# Editing a minibinder against Vibrio cholerae Crl

The target is the sigma factor-binding protein Crl from Vibrio cholerae serotype O1: MSEMTKTPTHYRLLSTLKAMGPYLREGQCSERFYLFDCLASCVNDKKSPEKREFWGWWMELTQNEQEMSACYHIGRYTLAGDWVAEAIPESAQAEVNHTQAEFHKKLVKTLRERFEISVTVSTESAPFA

The starting design is a 67-residue minibinder: MSLYEIFEAAIEELKRKGRLSSSVKAFERLIDRGVSAELLEKIVDEDDDPSVKEFKKELKKLKKEAQ

This is the structural model for those sequences.
């Protein structure tokens, strides 16, 4: 009976998610939890590279069997290497939204096609930018 | 071909030719950290360093081929 139902291993999910693009933070993933982030716009591109912060998003993907809950957050990636949830300026909204929407579409398609895993956006998720 | 895939292809072509500059290696590191392809495009377009010129030419070529 279970031969027709496939639940991928953590490592098979990691491999697939990692192949989707550069946004998986593999070192911050664990069993049934996958972290993604994207640096979509510079806060101040006139600063030297080592002093730049970025507007963007991070997303916590939590697995419950064949269903995943995606929770998106929008904000600023700081010099300390931490995300801060905060409103982004109008000038960054298009760039953040574009990367977020494109990634989410690919995520949903990939998980459904490869593993028959459904993805829902958490009620706690920030609205897309 | 996505813009991300175009950047990856351009970087691989310069590696194959042995012409990957340190400036372009820095762009590759930005991709690995999760800088979007669109943001990288802006960073590259604004970089006037001569060492980036061949990379810009390869990107333009690949963008036309992807149409």
């Amino acid at each position: 009976m279970s031969e027709m139902t496939k639940t991928p291993t953590h490592y098979r999910l990691l491999s697939t998610l990692k192949a989707m693009g550069p946004y998986l933070r593999e070192g911050q993933c664990s069993e049934r939890f996958y972290l993604f982030d994207c640096l979509a716009s510079c806060v101040n591109d006139k600063k030297s590279p080592e002093k730049r912060e970025f507007w963007g998003w991070w997303m916590e993907l939590t697995q419950n069997e064949q269903e995943m809950s995606a929770c998106y957050h929008i904000g600023r990636y700081t010099l300390a290497g931490d995300w801060v949830a905060e409103a982004i300026p109008e000038s960054a909204q298009a760039e953040v939204n574009h990367t977020q929407a494109e990634f989410h579409k690919k995520l949903v398609k990939t998980l459904r096609e490869r593993f028959e895993i459904s993805v829902t956006v958490s009620t706690e998720s920030a609205p897309f930018a | 071909m996505s813009l991300y895939e175009i950047f990856e292809a351009a970087i691989e072509e310069l590696k194959r030719k042995g012409r990957l500059s340190s400036s372009v290696k820095a762009f590759e590191r930005l991709i690995d950290r999760g800088v979007s392809a669109e943001l990288l495009e802006k960073i590259v377009d604004e970089d006037d360093d001569p060492s980036v010129k061949e990379f810009k030419k390869e990107l333009k070529k690949l963008k036309k081929e992807a149409q």

The site centres on a target strand running from D37 to C42. A binder loop lies along it, with G34 and S36 making backbone hydrogen bonds to target L39. The binder has its own L39, in helix 3, which rests against target A40, S41, C42 and F54. Around this core, the binder meets the target loop containing G21, P22 and R25, as well as target Y77 and H98.

All structures and binding effects here are computed, not measured, and may be mistaken. Each mutant is built on and compared with the template, meaning the best design so far.

## 1. Y4->V

Y4->V, in helix 1, is predicted to bind worse and is dropped. Tyrosine lies against target G21 and P22, whereas valine reaches only P22. Binder R33 also loses its salt bridge to target D37 and its hydrogen bond to target Y77, so the cost may be partly local and partly indirect.

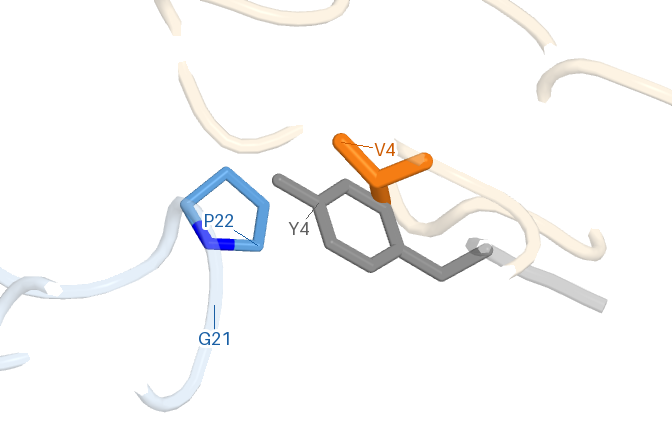
Y4->V beside target G21 and P22, with the old side chain gray, the new one orange and target residues blue. Dashes in these pictures mark polar contacts in a single prediction; the text follows the consensus of the predictions, so the two can differ.

## 2. E46->T

E46->T, in helix 3, leaves computed binding about the same, and the template keeps glutamate. Threonine removes a negative charge near target D45, and binder E5 gains a salt bridge to target K106. Both sound favorable, but exposed charges are screened by water, which may be why they matter so little.

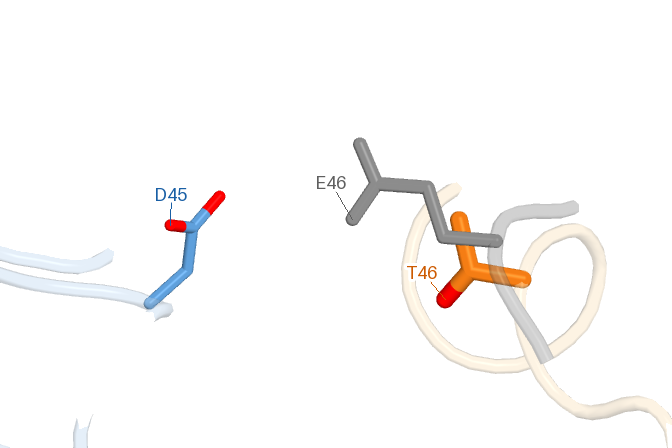
E46->T with target D45.

## 3. L59->I

L59->I, in helix 4, is predicted to be harmless but offers no gain and is not kept. Neither side chain makes a lasting contact with the target. Binder L39 loses its contact with target C42, which suggests that this contact is dispensable.

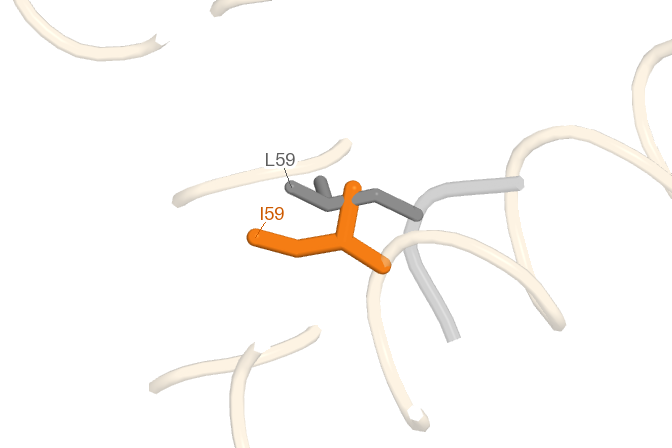
L59->I, with no target residue near enough to draw.

## 4. Y4->H and D48->K

With Y4->H and D48->K, the mutant comes out far ahead in the prediction and becomes the template. Histidine keeps a flat ring against target P22 and touches target Y23 in place of G21. Binder position 48, in a loop, has no persistent target partner before or after, though reversing its charge could alter longer-range electrostatics. Since the edits arrive together, neither can claim the gain alone.

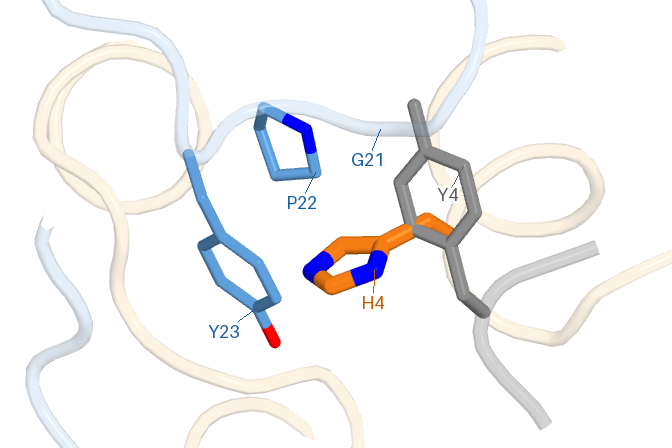
Y4->H with target G21, P22 and Y23.

## 5. I43->M

I43->M, in helix 3, is probably harmful in the prediction, so isoleucine stays. Isoleucine only grazes target R52, while the longer methionine settles against target C42 and R52. However, binder H4 loses target Y23, and binder K42 loses a salt bridge to target E95. The added packing may not pay for those losses.

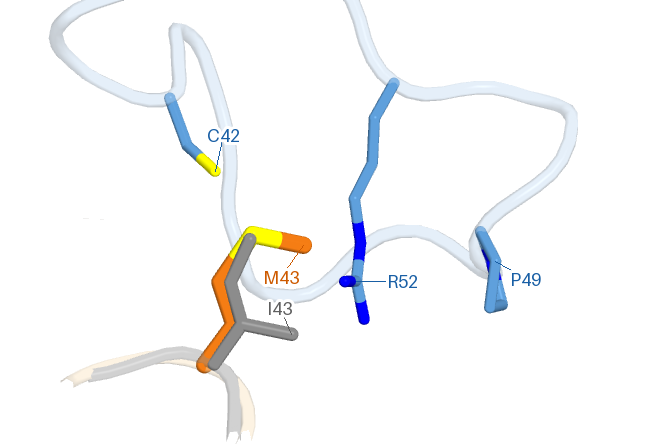
I43->M with target C42, P49 and R52.

## 6. G34->I

Computed binding goes down sharply with G34->I, and the edit is discarded. In the template, this loop glycine hydrogen-bonds to the backbone of target L39; the mutant cannot be placed reliably on the target. Glycine allows close approach and backbone angles that a branched residue resists, and the pairing plausibly needs one or both.

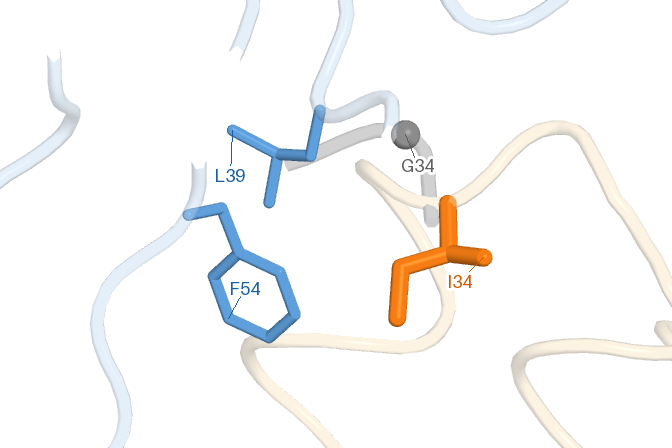
G34->I with target L39 and F54, the old binder overlaid on the new pose.

## 7. S36->P and L39->A

The mutant carrying S36->P and L39->A is predicted to bind far worse and is set aside. It has no dependable binding mode. Proline lacks the amide hydrogen that binder S36 may use to pair with target L39, and alanine removes most of the side chain covering target A40, S41, C42 and F54. Either change could be responsible.

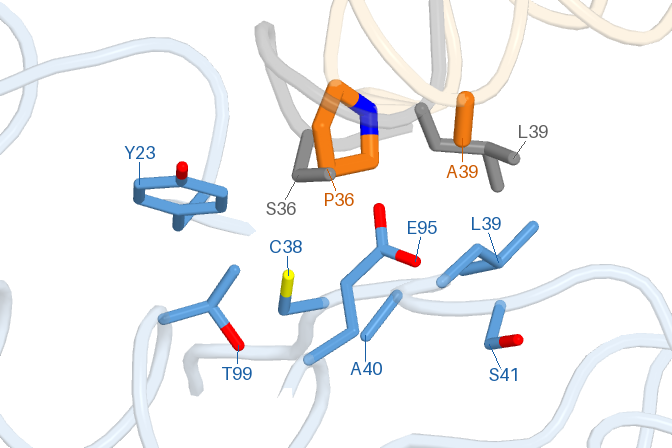
S36->P and L39->A with target Y23, C38 to S41, E95 and T99.

## 8. L39->M

L39->M comes out about level in the prediction, and the template retains leucine. Methionine covers the same target residues, A40, S41, C42 and F54, as suits a hydrophobic side chain of similar size. Elsewhere, binder I43 gains contact with target F54, while binder D32 and R33 lose their backbone hydrogen bonds to target R25, with little net effect.

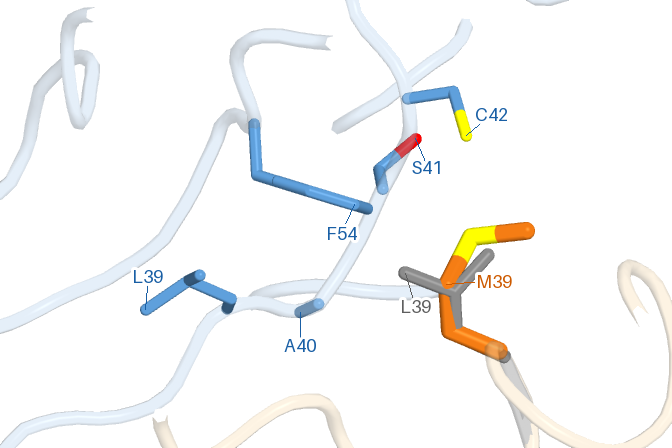
Binder L39->M with target L39 to C42 and F54.

## 9. S36->Y

S36->Y is predicted to be very harmful and is not kept. Serine sits where the binder loop pairs with the backbone of target L39, and with tyrosine the model finds no convincing complex. Tyrosine still has its amide hydrogen, so the likelier problem is a large ring where the chains run close together.

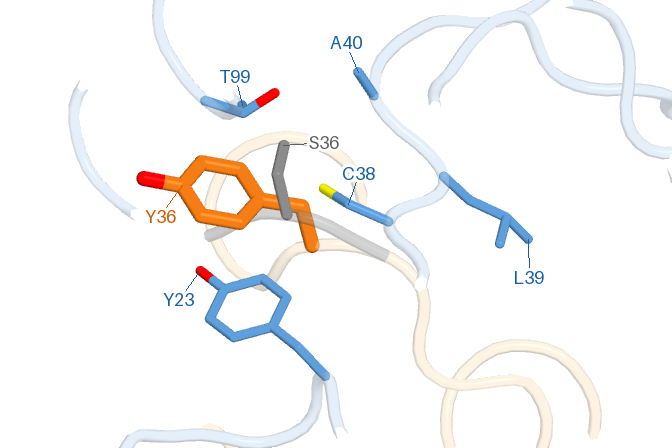
S36->Y with target Y23, C38, L39, A40 and T99.

## 10. A26->R

Computed binding goes up with A26->R, in helix 2, and the edit joins the template. Alanine makes no regular contact, but arginine reaches target P49. Its long side chain can supply packing surface as well as charge, which may extend the edge of the interface. Binder L39 loses target C42 without cancelling the gain.

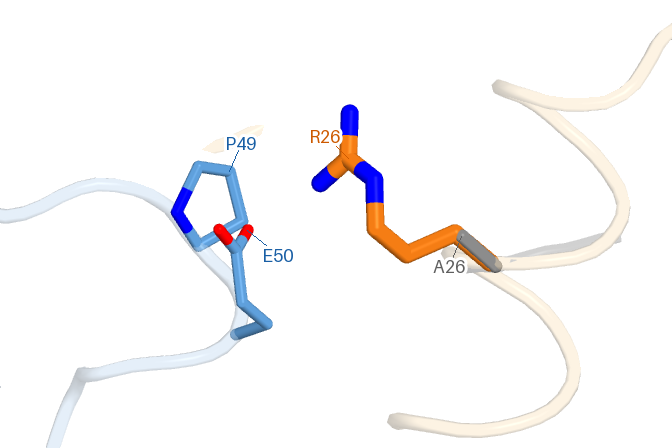
A26->R with target P49 and E50.

## 11. D32->E and L39->K

Together, D32->E and L39->K come out far behind in the prediction, and both are dropped. The mutant's position on the target is uncertain. Binder D32, in helix 2, makes a backbone hydrogen bond to target R25 that glutamate could in principle keep. Lysine is the stronger suspect, since it puts a charge where leucine covers target A40, S41 and F54, but this pair does not isolate it.

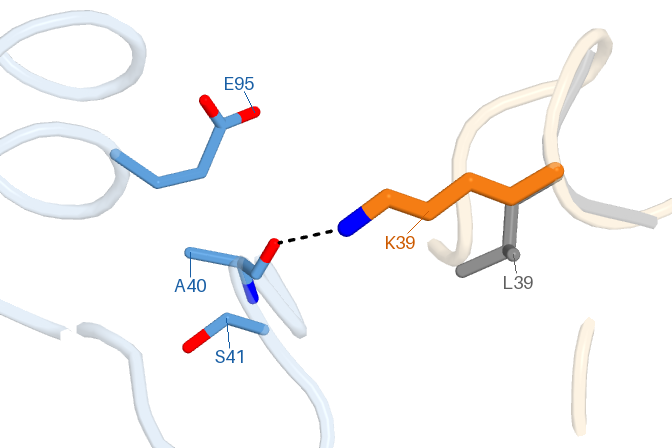
L39->K with target A40, S41 and E95, the old binder overlaid on the new pose.

## 12. A37->P

A37->P is predicted to be slightly helpful and is carried forward. Both residues merely brush target Y23. Nearby, binder H4 trades target Y23 for G21, binder S36 picks up target Y23, and binder I31 loses target P22. Binder R26 now sits near the similarly charged target R52. Proline often suits the start of a helix, so it may steady helix 3 where it leaves the binding loop.

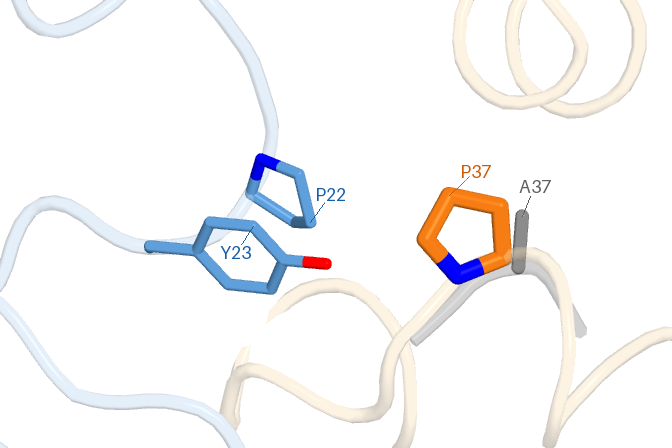
A37->P with target P22 and Y23.

## 13. R26->W and P37->F

Combining R26->W with P37->F sends computed binding steeply down, so the template stands. Tryptophan lies against target P49 and E50 and removes the positive charge near target R52, while phenylalanine only skims target Y23. Binder H4 loses target G21, and the backbone hydrogen bonds to target R25 disappear. Mutant 8 tolerates losing those bonds, so the contacts do not clearly explain a drop this large.

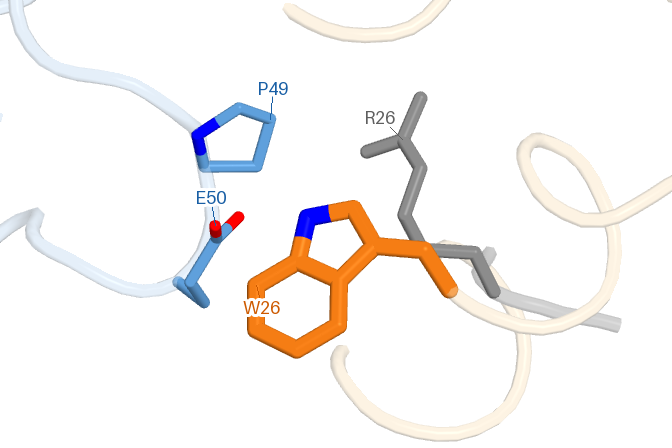
R26->W with target P49 and E50.

## 14. L39->S

L39->S is predicted to bind far worse and is rejected. Leucine sits firmly against target A40, S41 and F54, whereas serine makes only glancing contact with target L39, A40, C42 and F54. New contacts elsewhere, including a salt bridge from binder R26 to target E50, do not compensate. Given that methionine is tolerated, this position appears to need hydrophobic bulk.

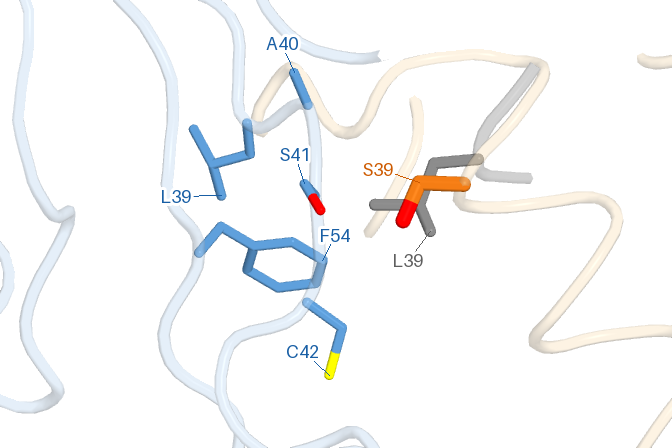
Binder L39->S with target L39 to C42 and F54.

## 15. P37->L

P37->L comes out far behind in the prediction, and proline stays. Where proline hardly meets target Y23, leucine makes a backbone hydrogen bond to it and rests on target P22, although binder S36 loses its own contact with that tyrosine. The contacts alone do not account for the result. Alanine and proline both work here, so a larger residue may disturb how the neighboring loop sits.

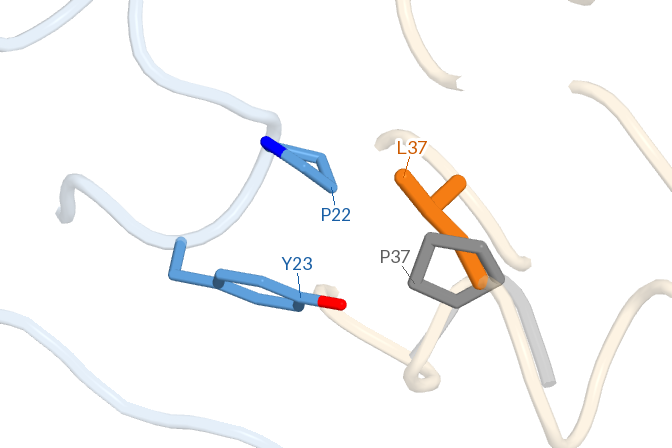
P37->L with target P22 and Y23.

## 16. G34->W

G34->W is predicted to be severely harmful and is discarded. The template's backbone pairing with target L39 gives way to a complex that cannot be modelled with confidence. Isoleucine and tryptophan differ greatly in shape yet fare alike, which supports a need for glycine's small size or flexibility.

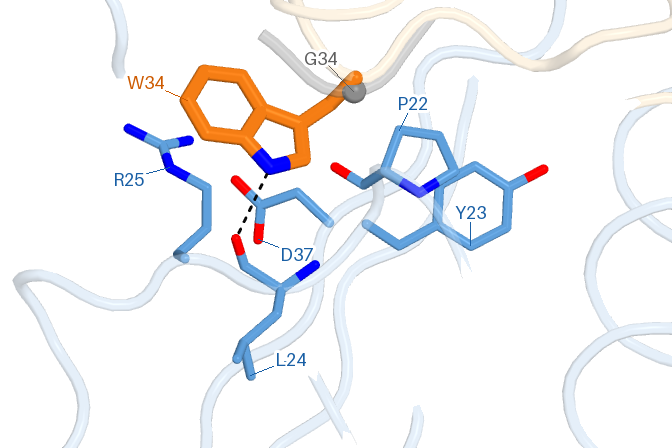
G34->W with target P22 to R25 and D37.

## 17. V35->A

Computed binding goes down with V35->A, so the loop keeps valine. Valine presses against target L39, while alanine makes only faint contact with target L39 and Y23. Binder L30 and I31 gain contacts with target F54 and P22 respectively, but these apparently cannot replace hydrophobic cover beside the backbone hydrogen bonds.

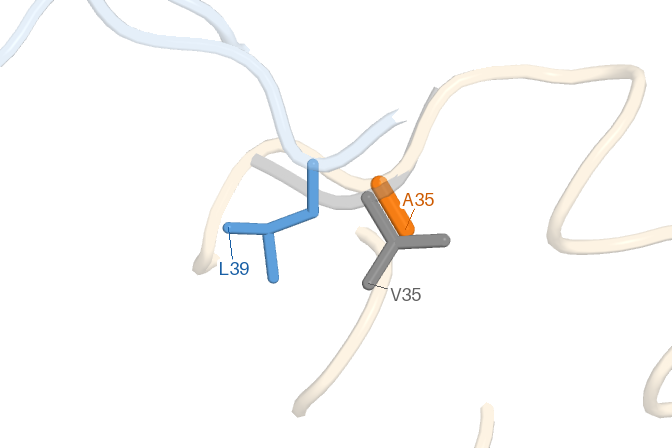
V35->A with target L39.

## 18. H4->E and K42->R

With H4->E and K42->R, the mutant is predicted to bind worse, and neither edit is kept. Glutamate retains target P22 but loses G21. In helix 3, arginine forms a salt bridge with target D45 in place of lysine's with target E95. Binder E46 gains a bridge to target R52, while binder R33 loses its bridge to target D37, as in mutant 1. Either edit could lie behind the decline.

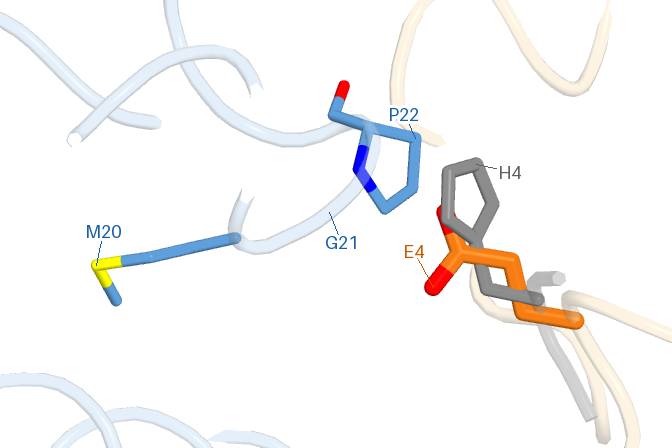
H4->E with target M20, G21 and P22.

## 19. H4->R and P37->F

H4->R with P37->F falls far behind in the prediction, leaving the template unchanged. Arginine touches target G21 and hydrogen-bonds to the backbone of target A19, but gives up target P22, which phenylalanine now contacts. Binder S36 loses target Y23, and binder E38 no longer rests on target H98. Bulk at position 37 is a plausible cause, given mutants 13 and 15, though arginine may contribute.

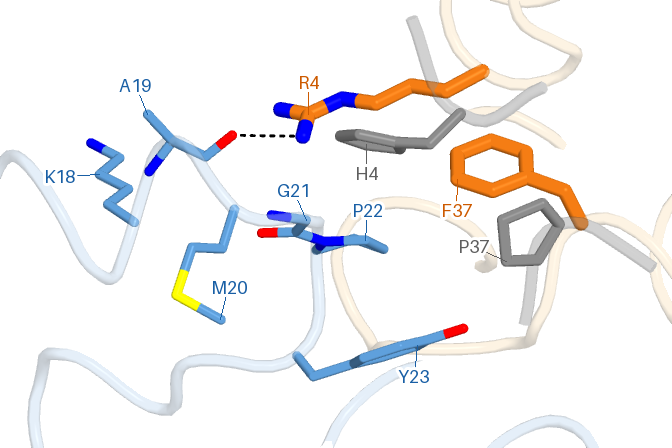
H4->R and P37->F with target K18 to Y23.

## The overall best and what the target favors

The best design is mutant 12, which carries Y4->H, A26->R, A37->P and D48->K: MSLHEIFEAAIEELKRKGRLSSSVKRFERLIDRGVSPELLEKIVDEDKDPSVKEFKKELKKLKKEAQ

It is predicted to bind far better than the starting design, and its interface is modelled with confidence.

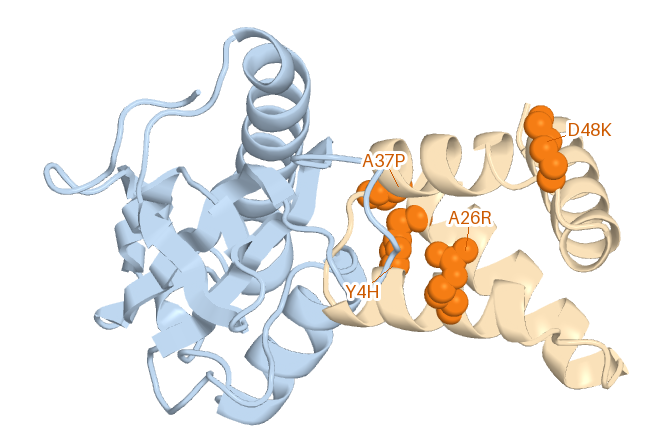
The final complex, with the target pale blue, the binder pale orange and side chains that differ from the start as orange spheres.

Above all, the predictions favor a compact binder loop paired with the backbone of target L39: glycine at 34, a hydrophobic side chain such as valine at 35, and a small residue such as serine at 36. Binder position 39 needs a leucine-sized hydrophobe over target A40, S41 and F54, with methionine about as good. Position 37 does best with proline, closely followed by alanine.

At the edges, the predictions favor arginine over alanine at binder position 26 and appear to prefer a ring at position 4 against target P22, although the gain with histidine is seen only alongside K48. Binder R33, E38 and K42 supply polar contacts to target D37, H98 and E95 respectively, but none is tested alone.

The changes to avoid, according to the predictions, are bulky residues at binder positions 34, 36 and 37, trimming V35, and small or charged residues at 39. Extra contacts at the rim do not appear to make up for disturbing this core.